Design review of an antibody Fv against an Arsenophonus tail fiber assembly protein

The target was a tail fiber assembly protein from unclassified Arsenophonus: MLDHRGKTVYDTNNRASCTVDYLGEIKTGFTLLAPSTQFDKRDGKKWVTDNQAVKADQINNANQTKLQLIDEAQSKITLLDRKVRLGMATNSEKTALRAWEMYSVKLNNIDTTTALDIEWPKKPH

The starting heavy (HC) and light (LC) variable domains, each numbered sequentially, were: VH: EVQLVESGAEVKKPGSSVKVSCKASGGNFDVYAYSWVRQAPGQGLEWMGGILVMNDTTNYAQKFQGRVTITADRSTSTVYMELSGLRSEDTAVYYCARGSIFKPFSDLYLWGRGTLVTVSS VL: QSVLTQPPSASGTPGQRVTISCSGSSSNIESNFVYWYQQLPGTAPKLLIYRNSFRPSGVPDRFSGSKSGTSASLAISGLRSEDEADYYCATWDSSLNGLVFGGGTKLTVL

A model of the two together, with the target as the first chain:
Amino acid sequence: MLDHRGKTVYDTNNRASCTVDYLGEIKTGFTLLAPSTQFDKRDGKKWVTDNQAVKADQINNANQTKLQLIDEAQSKITLLDRKVRLGMATNSEKTALRAWEMYSVKLNNIDTTTALDIEWPKKPH
Amino acid sequence: EVQLVESGAEVKKPGSSVKVSCKASGGNFDVYAYSWVRQAPGQGLEWMGGILVMNDTTNYAQKFQGRVTITADRSTSTVYMELSGLRSEDTAVYYCARGSIFKPFSDLYLWGRGTLVTVSS
Amino acid sequence: QSVLTQPPSASGTPGQRVTISCSGSSSNIESNFVYWYQQLPGTAPKLLIYRNSFRPSGVPDRFSGSKSGTSASLAISGLRSEDEADYYCATWDSSLNGLVFGGGTKLTVL
Repeated sequence: MLDHRGKTVYDTNNRASCTVDYLGEIKTGFTLLAPSTQFDKRDGKKWVTDNQAVKADQINNANQTKLQLIDEAQSKITLLDRKVRLGMATNSEKTALRAWEMYSVKLNNIDTTTALDIEWPKKPH
Repeated sequence: EVQLVESGAEVKKPGSSVKVSCKASGGNFDVYAYSWVRQAPGQGLEWMGGILVMNDTTNYAQKFQGRVTITADRSTSTVYMELSGLRSEDTAVYYCARGSIFKPFSDLYLWGRGTLVTVSS
Repeated sequence: QSVLTQPPSASGTPGQRVTISCSGSSSNIESNFVYWYQQLPGTAPKLLIYRNSFRPSGVPDRFSGSKSGTSASLAISGLRSEDEADYYCATWDSSLNGLVFGGGTKLTVL
């Protein structure tokens, strides 16, 4: 009688792992073979990495970073712009406003489809 | 173009320490991670550790834990590596490398020219 | 002793296809992305292949990477004299919690 108890098995549909707690053959729909990545799909008897899914995830992460940096820049611009419109900004604050505006424009122009070596612009201070 | 420039070559005595710098030009220094990789003469590459600059998170290879310290100075866009308790087998070229923000300690896509540290009595 | 095993040397003639193997384990190659670095004589390493099979901008498509199980392979087609270099595989090792390199393969173009 086969004894796989205590071994980790992987659901061939969703890659979720669990521990074998029964005797005999591994249940249908599970494998002892670990997937290489979260983007692996089952191709009959083996895991195959979905390179399109890997690329899409890289682009999505880059876009999330871009949005976070744009949101930060907009917060700085909103505050500084208010000070300038009310005549309450120092010369340093007027310079900072222009620097943040330029930074925001550079961020919007970033092509995130390259994914590996994105050159993020230097943040003002 | 972004470049990584390490400090100049050094000659050190056994038992001392060395601190090597790596200045990054251009870009948003804070969002990246930087690694130190060394290569003894005629030998292969060896990852020593790295730092994620945004939150000063360090990760050291187990072989160097307790001897290596990696720090970053955001005001000068410079990463430092200090190796203590030097031995002759620490003679190597030391490289700094920048990782992507997605796999910061694996996607080492930009490398400095390296700097030679020689440990001799 | 490198965590990842590579042949110490490989050779070919111009125009040939050469493969370089990299053997690891379940804690590294099997569970993590594999990278390849090229080191020309007297220079710093250069990223050649990332995340198993992707090429950075500027790397010709005659360089290709693959992985299966605990092994990875770099293939160089249309071999040229400028390909003469040391080649290193690398991957994250989950048990060591760090980046590990193979011992390197010296490629000679005859």

All structures and binding effects described here were computed rather than measured.

The first variant, LC p.Pro56Glu, replaced a CDR-L2 proline that rested against target Leu116. It scored far below the parent, the best design up to that point, and was dropped. The complex could not be modelled with confidence, so the new contacts were unknown. A charged side chain was probably a poor neighbour for the nonpolar leucine.

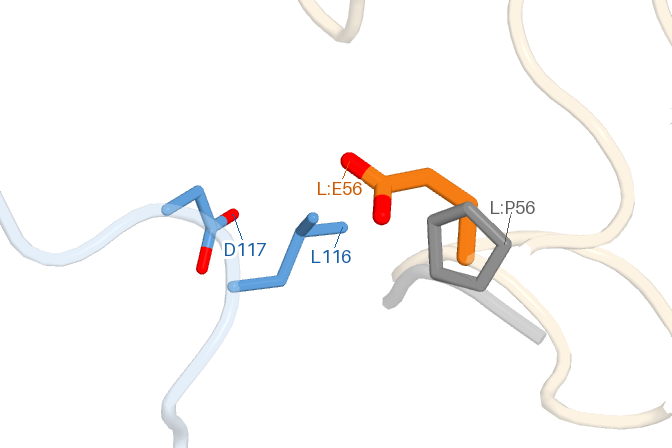
LC p.Pro56Glu is laid onto the parent's pose near target Leu116 and Asp117, with the old side chain gray, the new one orange and target residues blue. Here and below, any dashes link polar atoms that lie close in one sampled model; only those that persist from model to model count as bonds in the text.

LC p.Ser53Asn changed a CDR-L2 serine that hydrogen-bonded to target Asn51. Predicted affinity was about the same, and the serine stayed. Asparagine bonded to the same partner, suggesting that either small polar side chain could serve here.

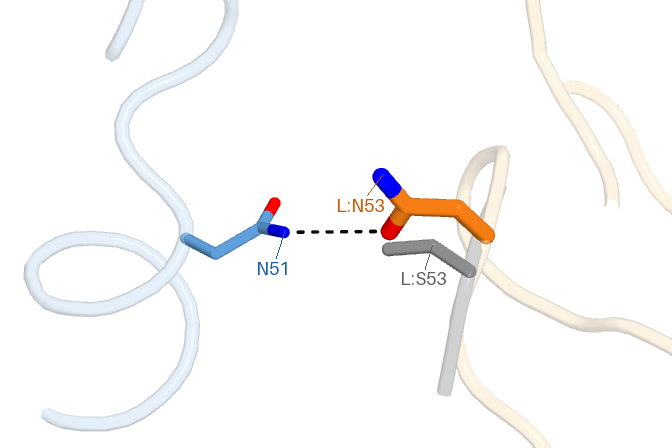
LC p.Ser53Asn is shown with target Asn51.

HC p.Phe102Tyr added a hydroxyl to a CDR-H3 ring that lay against target Asn61, Ala62 and Ala115. The swap was predicted to strengthen binding and was carried forward. Tyrosine hydrogen-bonded to target Asp57 and packed against Asp57, Gln58 and Asn61. Elsewhere, packing was lost between HC Ser100 and target Leu116, and between LC Arg51 and target Gln58. A ring with a polar tip apparently suited this largely polar helix face enough to offset those losses.

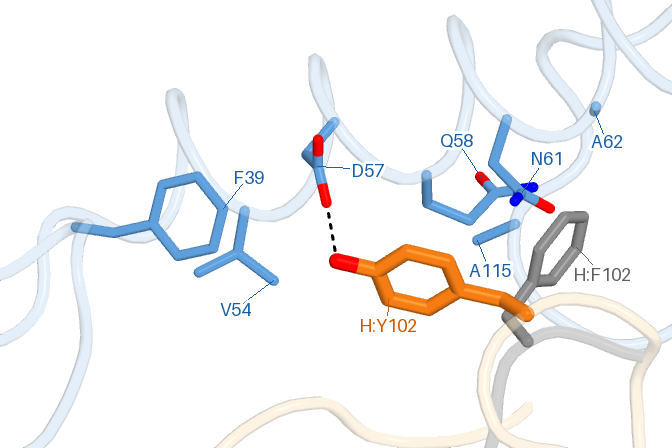
HC p.Phe102Tyr is shown with target Asp57, Gln58, Asn61, Ala62 and Ala115.

HC p.Asn28Tyr/LC p.Ser31Asn altered both chains. HC Asn28, in CDR-H1, packed against target Trp120, paired with it backbone to backbone, and hydrogen-bonded to target Tyr103 and the Pro121 backbone. LC Ser31, in CDR-L1, only grazed target Ser36. Predicted affinity was much lower, and neither swap was kept. No reliable pose emerged. A bulky ring at HC 28 may have disrupted the polar network there, but the two effects could not be separated.

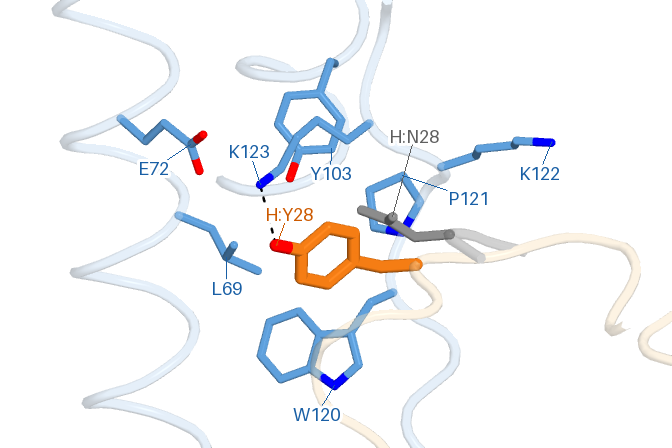
HC p.Asn28Tyr is shown with target Tyr103, Trp120, Pro121 and their neighbours.

HC p.Tyr102Arg exchanged the tyrosine that bonded to target Asp57 and lay along Gln58 and Asn61. This variant scored far below the parent and was set aside. Although arginine could in principle pair with the aspartate, the model found no convincing placement for the antibody. A flexible, charged chain probably could not stand in for the flat ring.

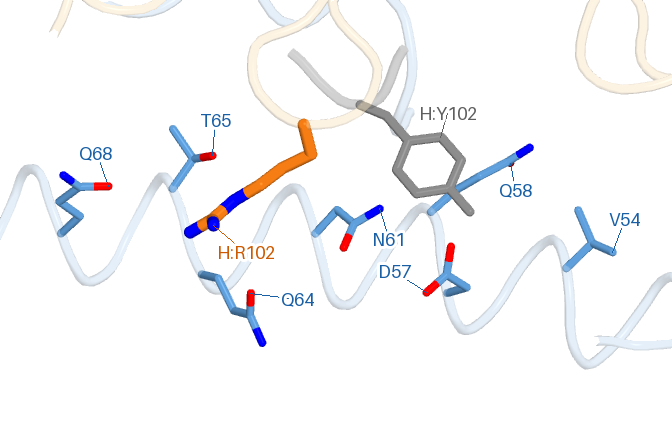
HC p.Tyr102Arg is shown with target Asp57, Gln58, Asn61 and Thr65.

In HC p.Asp107Tyr, the residue replaced was a CDR-H3 aspartate in contact with target Leu116. The swap was predicted to weaken binding greatly, so aspartate remained. The pose became uncertain. A ring might seem a better partner for leucine, but several binder side chains already gathered there and may have left it no room.

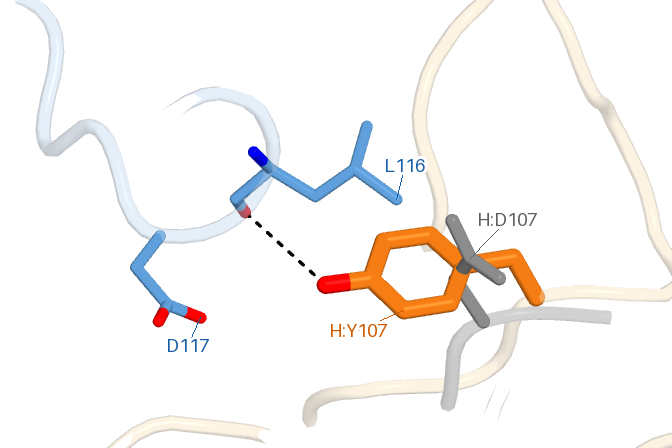
HC p.Asp107Tyr is shown with target Leu116 and Asp117.

HC p.Asp30Phe replaced a CDR-H1 aspartate that formed a salt bridge with target Lys123. Predicted affinity was lower, and the parent stood. Phenylalanine merely brushed the lysine, so the likely cost was a charge pair given up for little packing in return.

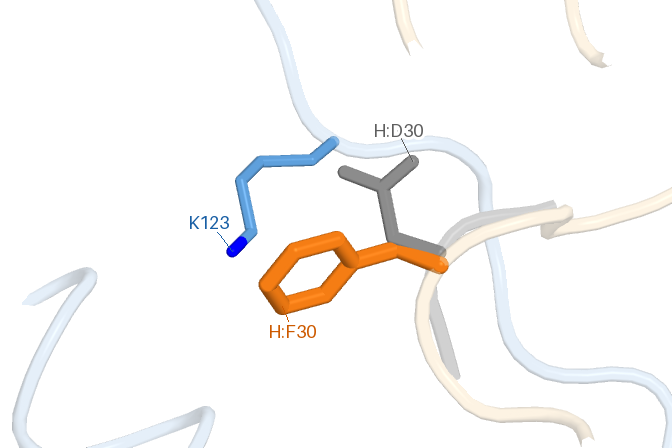
HC p.Asp30Phe is shown with target Lys123.

HC p.Leu108Ile changed a CDR-H3 residue with no consistent target contact. The variant scored above the parent and took its place. Isoleucine made no lasting contact either, but the loop's other interactions shifted. HC Tyr102 traded its hydrogen bond to target Asp57 for bonds to Thr65 and the Asn61 backbone, while HC Ile101 stopped packing against target Thr65 and Trp120. Branching closer to the backbone may have favored a different loop shape, making the benefit indirect.

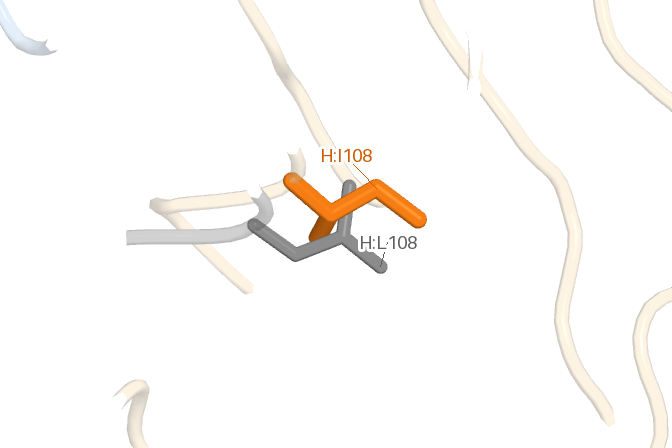
HC p.Leu108Ile is shown with no target residue near enough to draw.

HC p.Gly27Tyr/LC p.Phe33Leu combined swaps in CDR-H1 and CDR-L1. The glycine's backbone hydrogen-bonded to target Glu119, and the phenylalanine sat against target Thr37 and Val54. Together they were predicted to weaken binding sharply, and both were discarded. The modelled complex was too uncertain to read. Tyrosine may have crowded a site that needed glycine, or leucine may have covered less surface than the ring, but neither swap was tested alone.

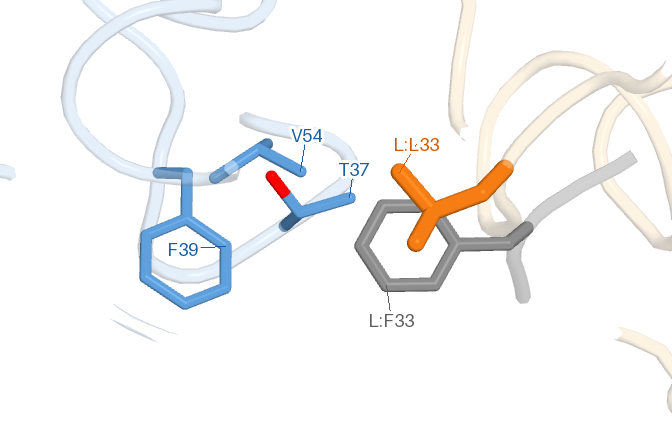
LC p.Phe33Leu is shown with target Thr37, Phe39 and Val54.

LC p.Phe54Tyr added a hydroxyl to the CDR-L2 ring lying against target Asn51 and Val54. Predicted affinity was far lower, and phenylalanine was retained. With no dependable pose, the contacts offered no explanation. The hydroxyl may have lacked either space or a hydrogen-bond partner, unlike the one added at HC 102.

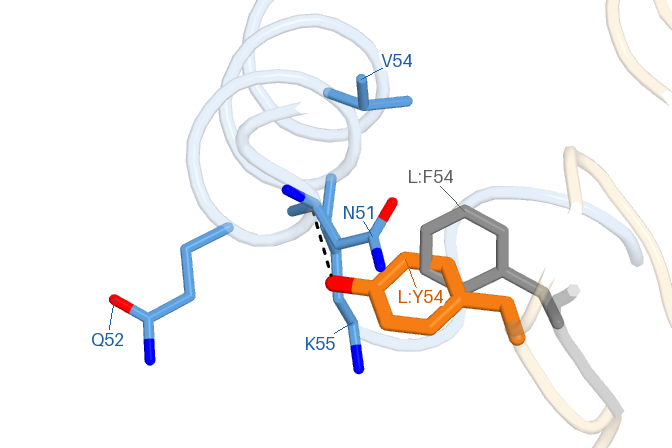
LC p.Phe54Tyr is shown with target Asn51, Gln52, Val54 and Lys55.

HC p.Asn28Asp put a charge on the CDR-H1 residue that hydrogen-bonded to target Tyr103 and held Trp120 through packing and backbone pairing. It scored about level with the parent and was not adopted. Aspartate preserved the interactions with target Trp120, lost the Tyr103 bond and gained packing against Lys122. Its similar size probably maintained the local fit, with the loss and gain roughly cancelling.

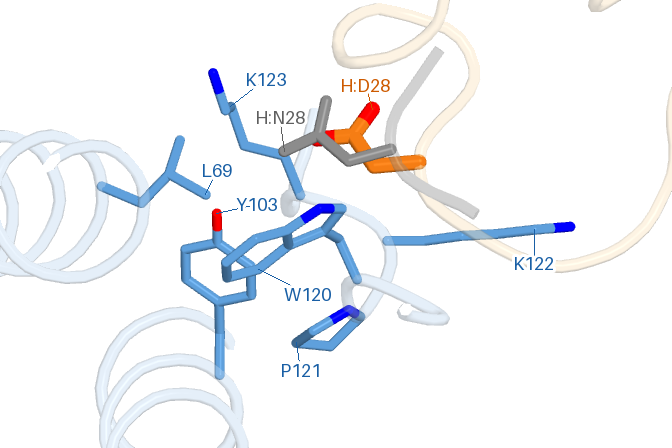
HC p.Asn28Asp is shown with target Tyr103, Trp120, Lys122 and Lys123.

HC p.Tyr102Pro replaced the tyrosine that by then rested on target Asn61 and hydrogen-bonded to its backbone and to Thr65. The variant scored far below the parent and went no further. Proline still touched target Asn61 but made neither bond. HC Val31 gained packing against target Leu69, and HC Ser100 packed against target Leu116 and bonded to its backbone, yet these did not compensate. As with arginine, losing the aromatic ring was a likely cause, and proline may also have strained the loop.

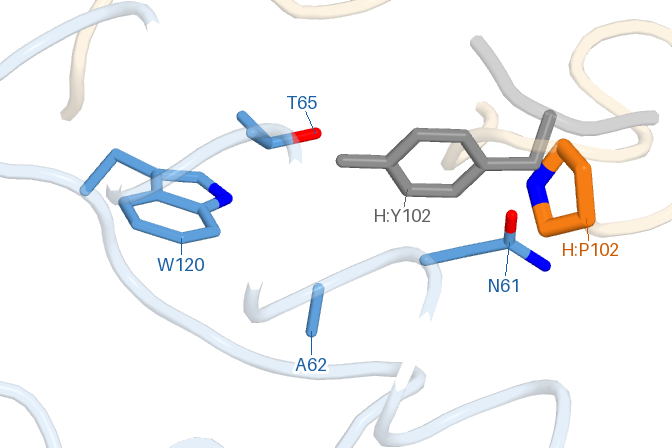
HC p.Tyr102Pro is shown with target Asn61, Ala62, Thr65 and Trp120.

LC p.Arg51Ser shortened a CDR-L2 arginine that at this stage made only glancing contact with target Gln58. The swap was predicted to weaken binding and was left out. Serine touched the glutamine just as faintly, so direct contacts did not explain the difference. Arginine's charge or its support of neighbouring side chains may have mattered.

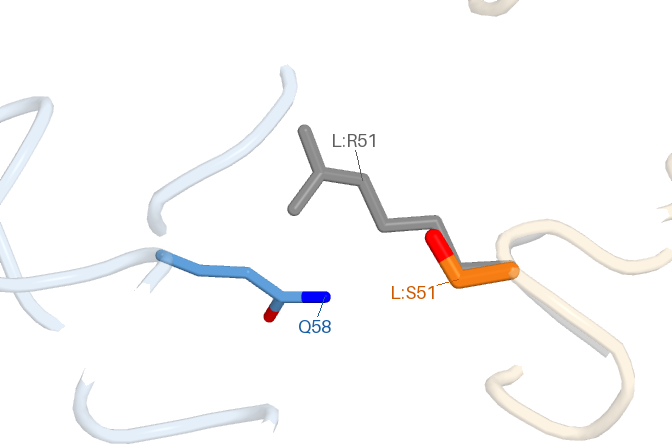
LC p.Arg51Ser is shown with target Gln58.

HC p.Tyr34Phe/LC p.Glu30Gly changed a CDR-H1 tyrosine with no persistent target contact and a CDR-L1 glutamate that leaned on target Ala34. Predicted affinity was higher, and both swaps entered the parent. HC Phe34 likewise had no regular contact, LC Gly30 skimmed target Pro35 and Ser36, and HC Val31 gained packing against target Leu69. Removing a charge at the rim or a hydroxyl behind the interface may have let the loops settle, but neither swap could be credited alone.

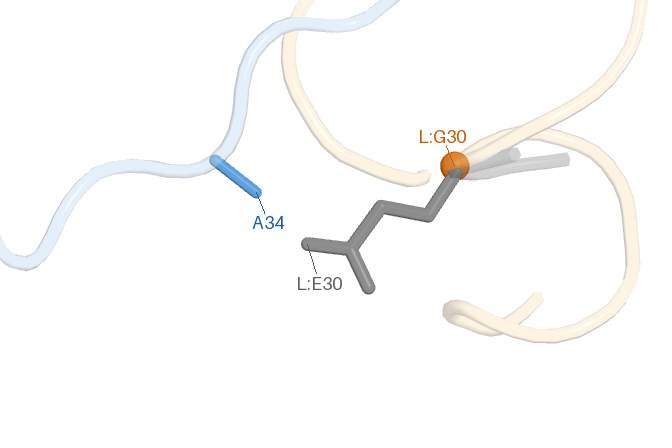
LC p.Glu30Gly is shown with target Ala34.

HC p.Ser100Asn lengthened a CDR-H3 serine that was only just reaching target Leu116. The variant scored above the parent and was kept. Asparagine hydrogen-bonded to the backbone of that leucine, and LC Pro56 regained packing against it. HC Tyr102 gave up its bonds to target Asn61 and Thr65, instead packing against Ala62 and bonding to the Ala115 backbone. The amide's longer reach probably helped secure CDR-H3 to this target loop.

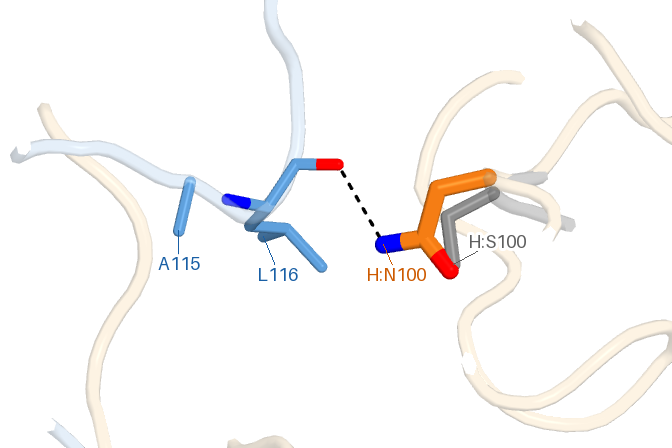
HC p.Ser100Asn is shown with target Ala115 and Leu116.

The best design overall carried HC p.Tyr34Phe/p.Ser100Asn/p.Phe102Tyr/p.Leu108Ile and LC p.Glu30Gly. It scored far above the starting antibody, and its interface was predicted with confidence.

Its sequence was: VH: EVQLVESGAEVKKPGSSVKVSCKASGGNFDVYAFSWVRQAPGQGLEWMGGILVMNDTTNYAQKFQGRVTITADRSTSTVYMELSGLRSEDTAVYYCARGNIYKPFSDIYLWGRGTLVTVSS VL: QSVLTQPPSASGTPGQRVTISCSGSSSNIGSNFVYWYQQLPGTAPKLLIYRNSFRPSGVPDRFSGSKSGTSASLAISGLRSEDEADYYCATWDSSLNGLVFGGGTKLTVL

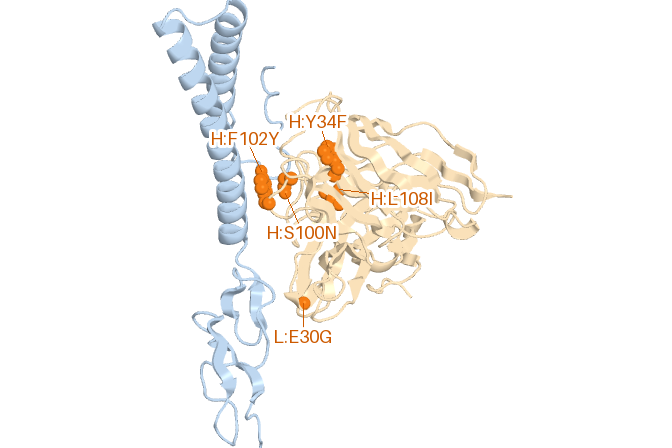
The whole final complex is shown with the target pale blue, the binder pale orange and the side chains that differ from the start as orange spheres.

Taken together, the predictions favored a binder that gripped the target's C-terminal loop. Target Leu116 was surrounded by HC Asp107, HC Tyr109, LC Tyr50 and LC Pro56, with an amide at HC 100 reaching its backbone. Target Glu119 met the positive charge of HC Arg98 and the backbone of HC Gly27. Target Trp120 was held by HC Val31, HC Tyr32 and a compact polar residue, Asn or Asp, at HC 28, while target Lys123 paired with an acid at HC 30.

Along the target helix, the models favored an aromatic ring at HC 102, preferably tyrosine, although its hydrogen-bond partner moved from parent to parent. They also favored phenylalanines at LC 33 and LC 54 against target Val54, a small polar residue at LC 53 and arginine at LC 51. Outside the main contacts, HC Ile108 helped, as did HC Phe34 and LC Gly30 as a pair. The predictions argued against glutamate at LC 56, tyrosine at HC 107 or LC 54, and loss of the HC 30 charge or the HC 102 ring. Tyrosine at HC 27 or HC 28 and leucine at LC 33 were also suspect, though each was tried only alongside another swap.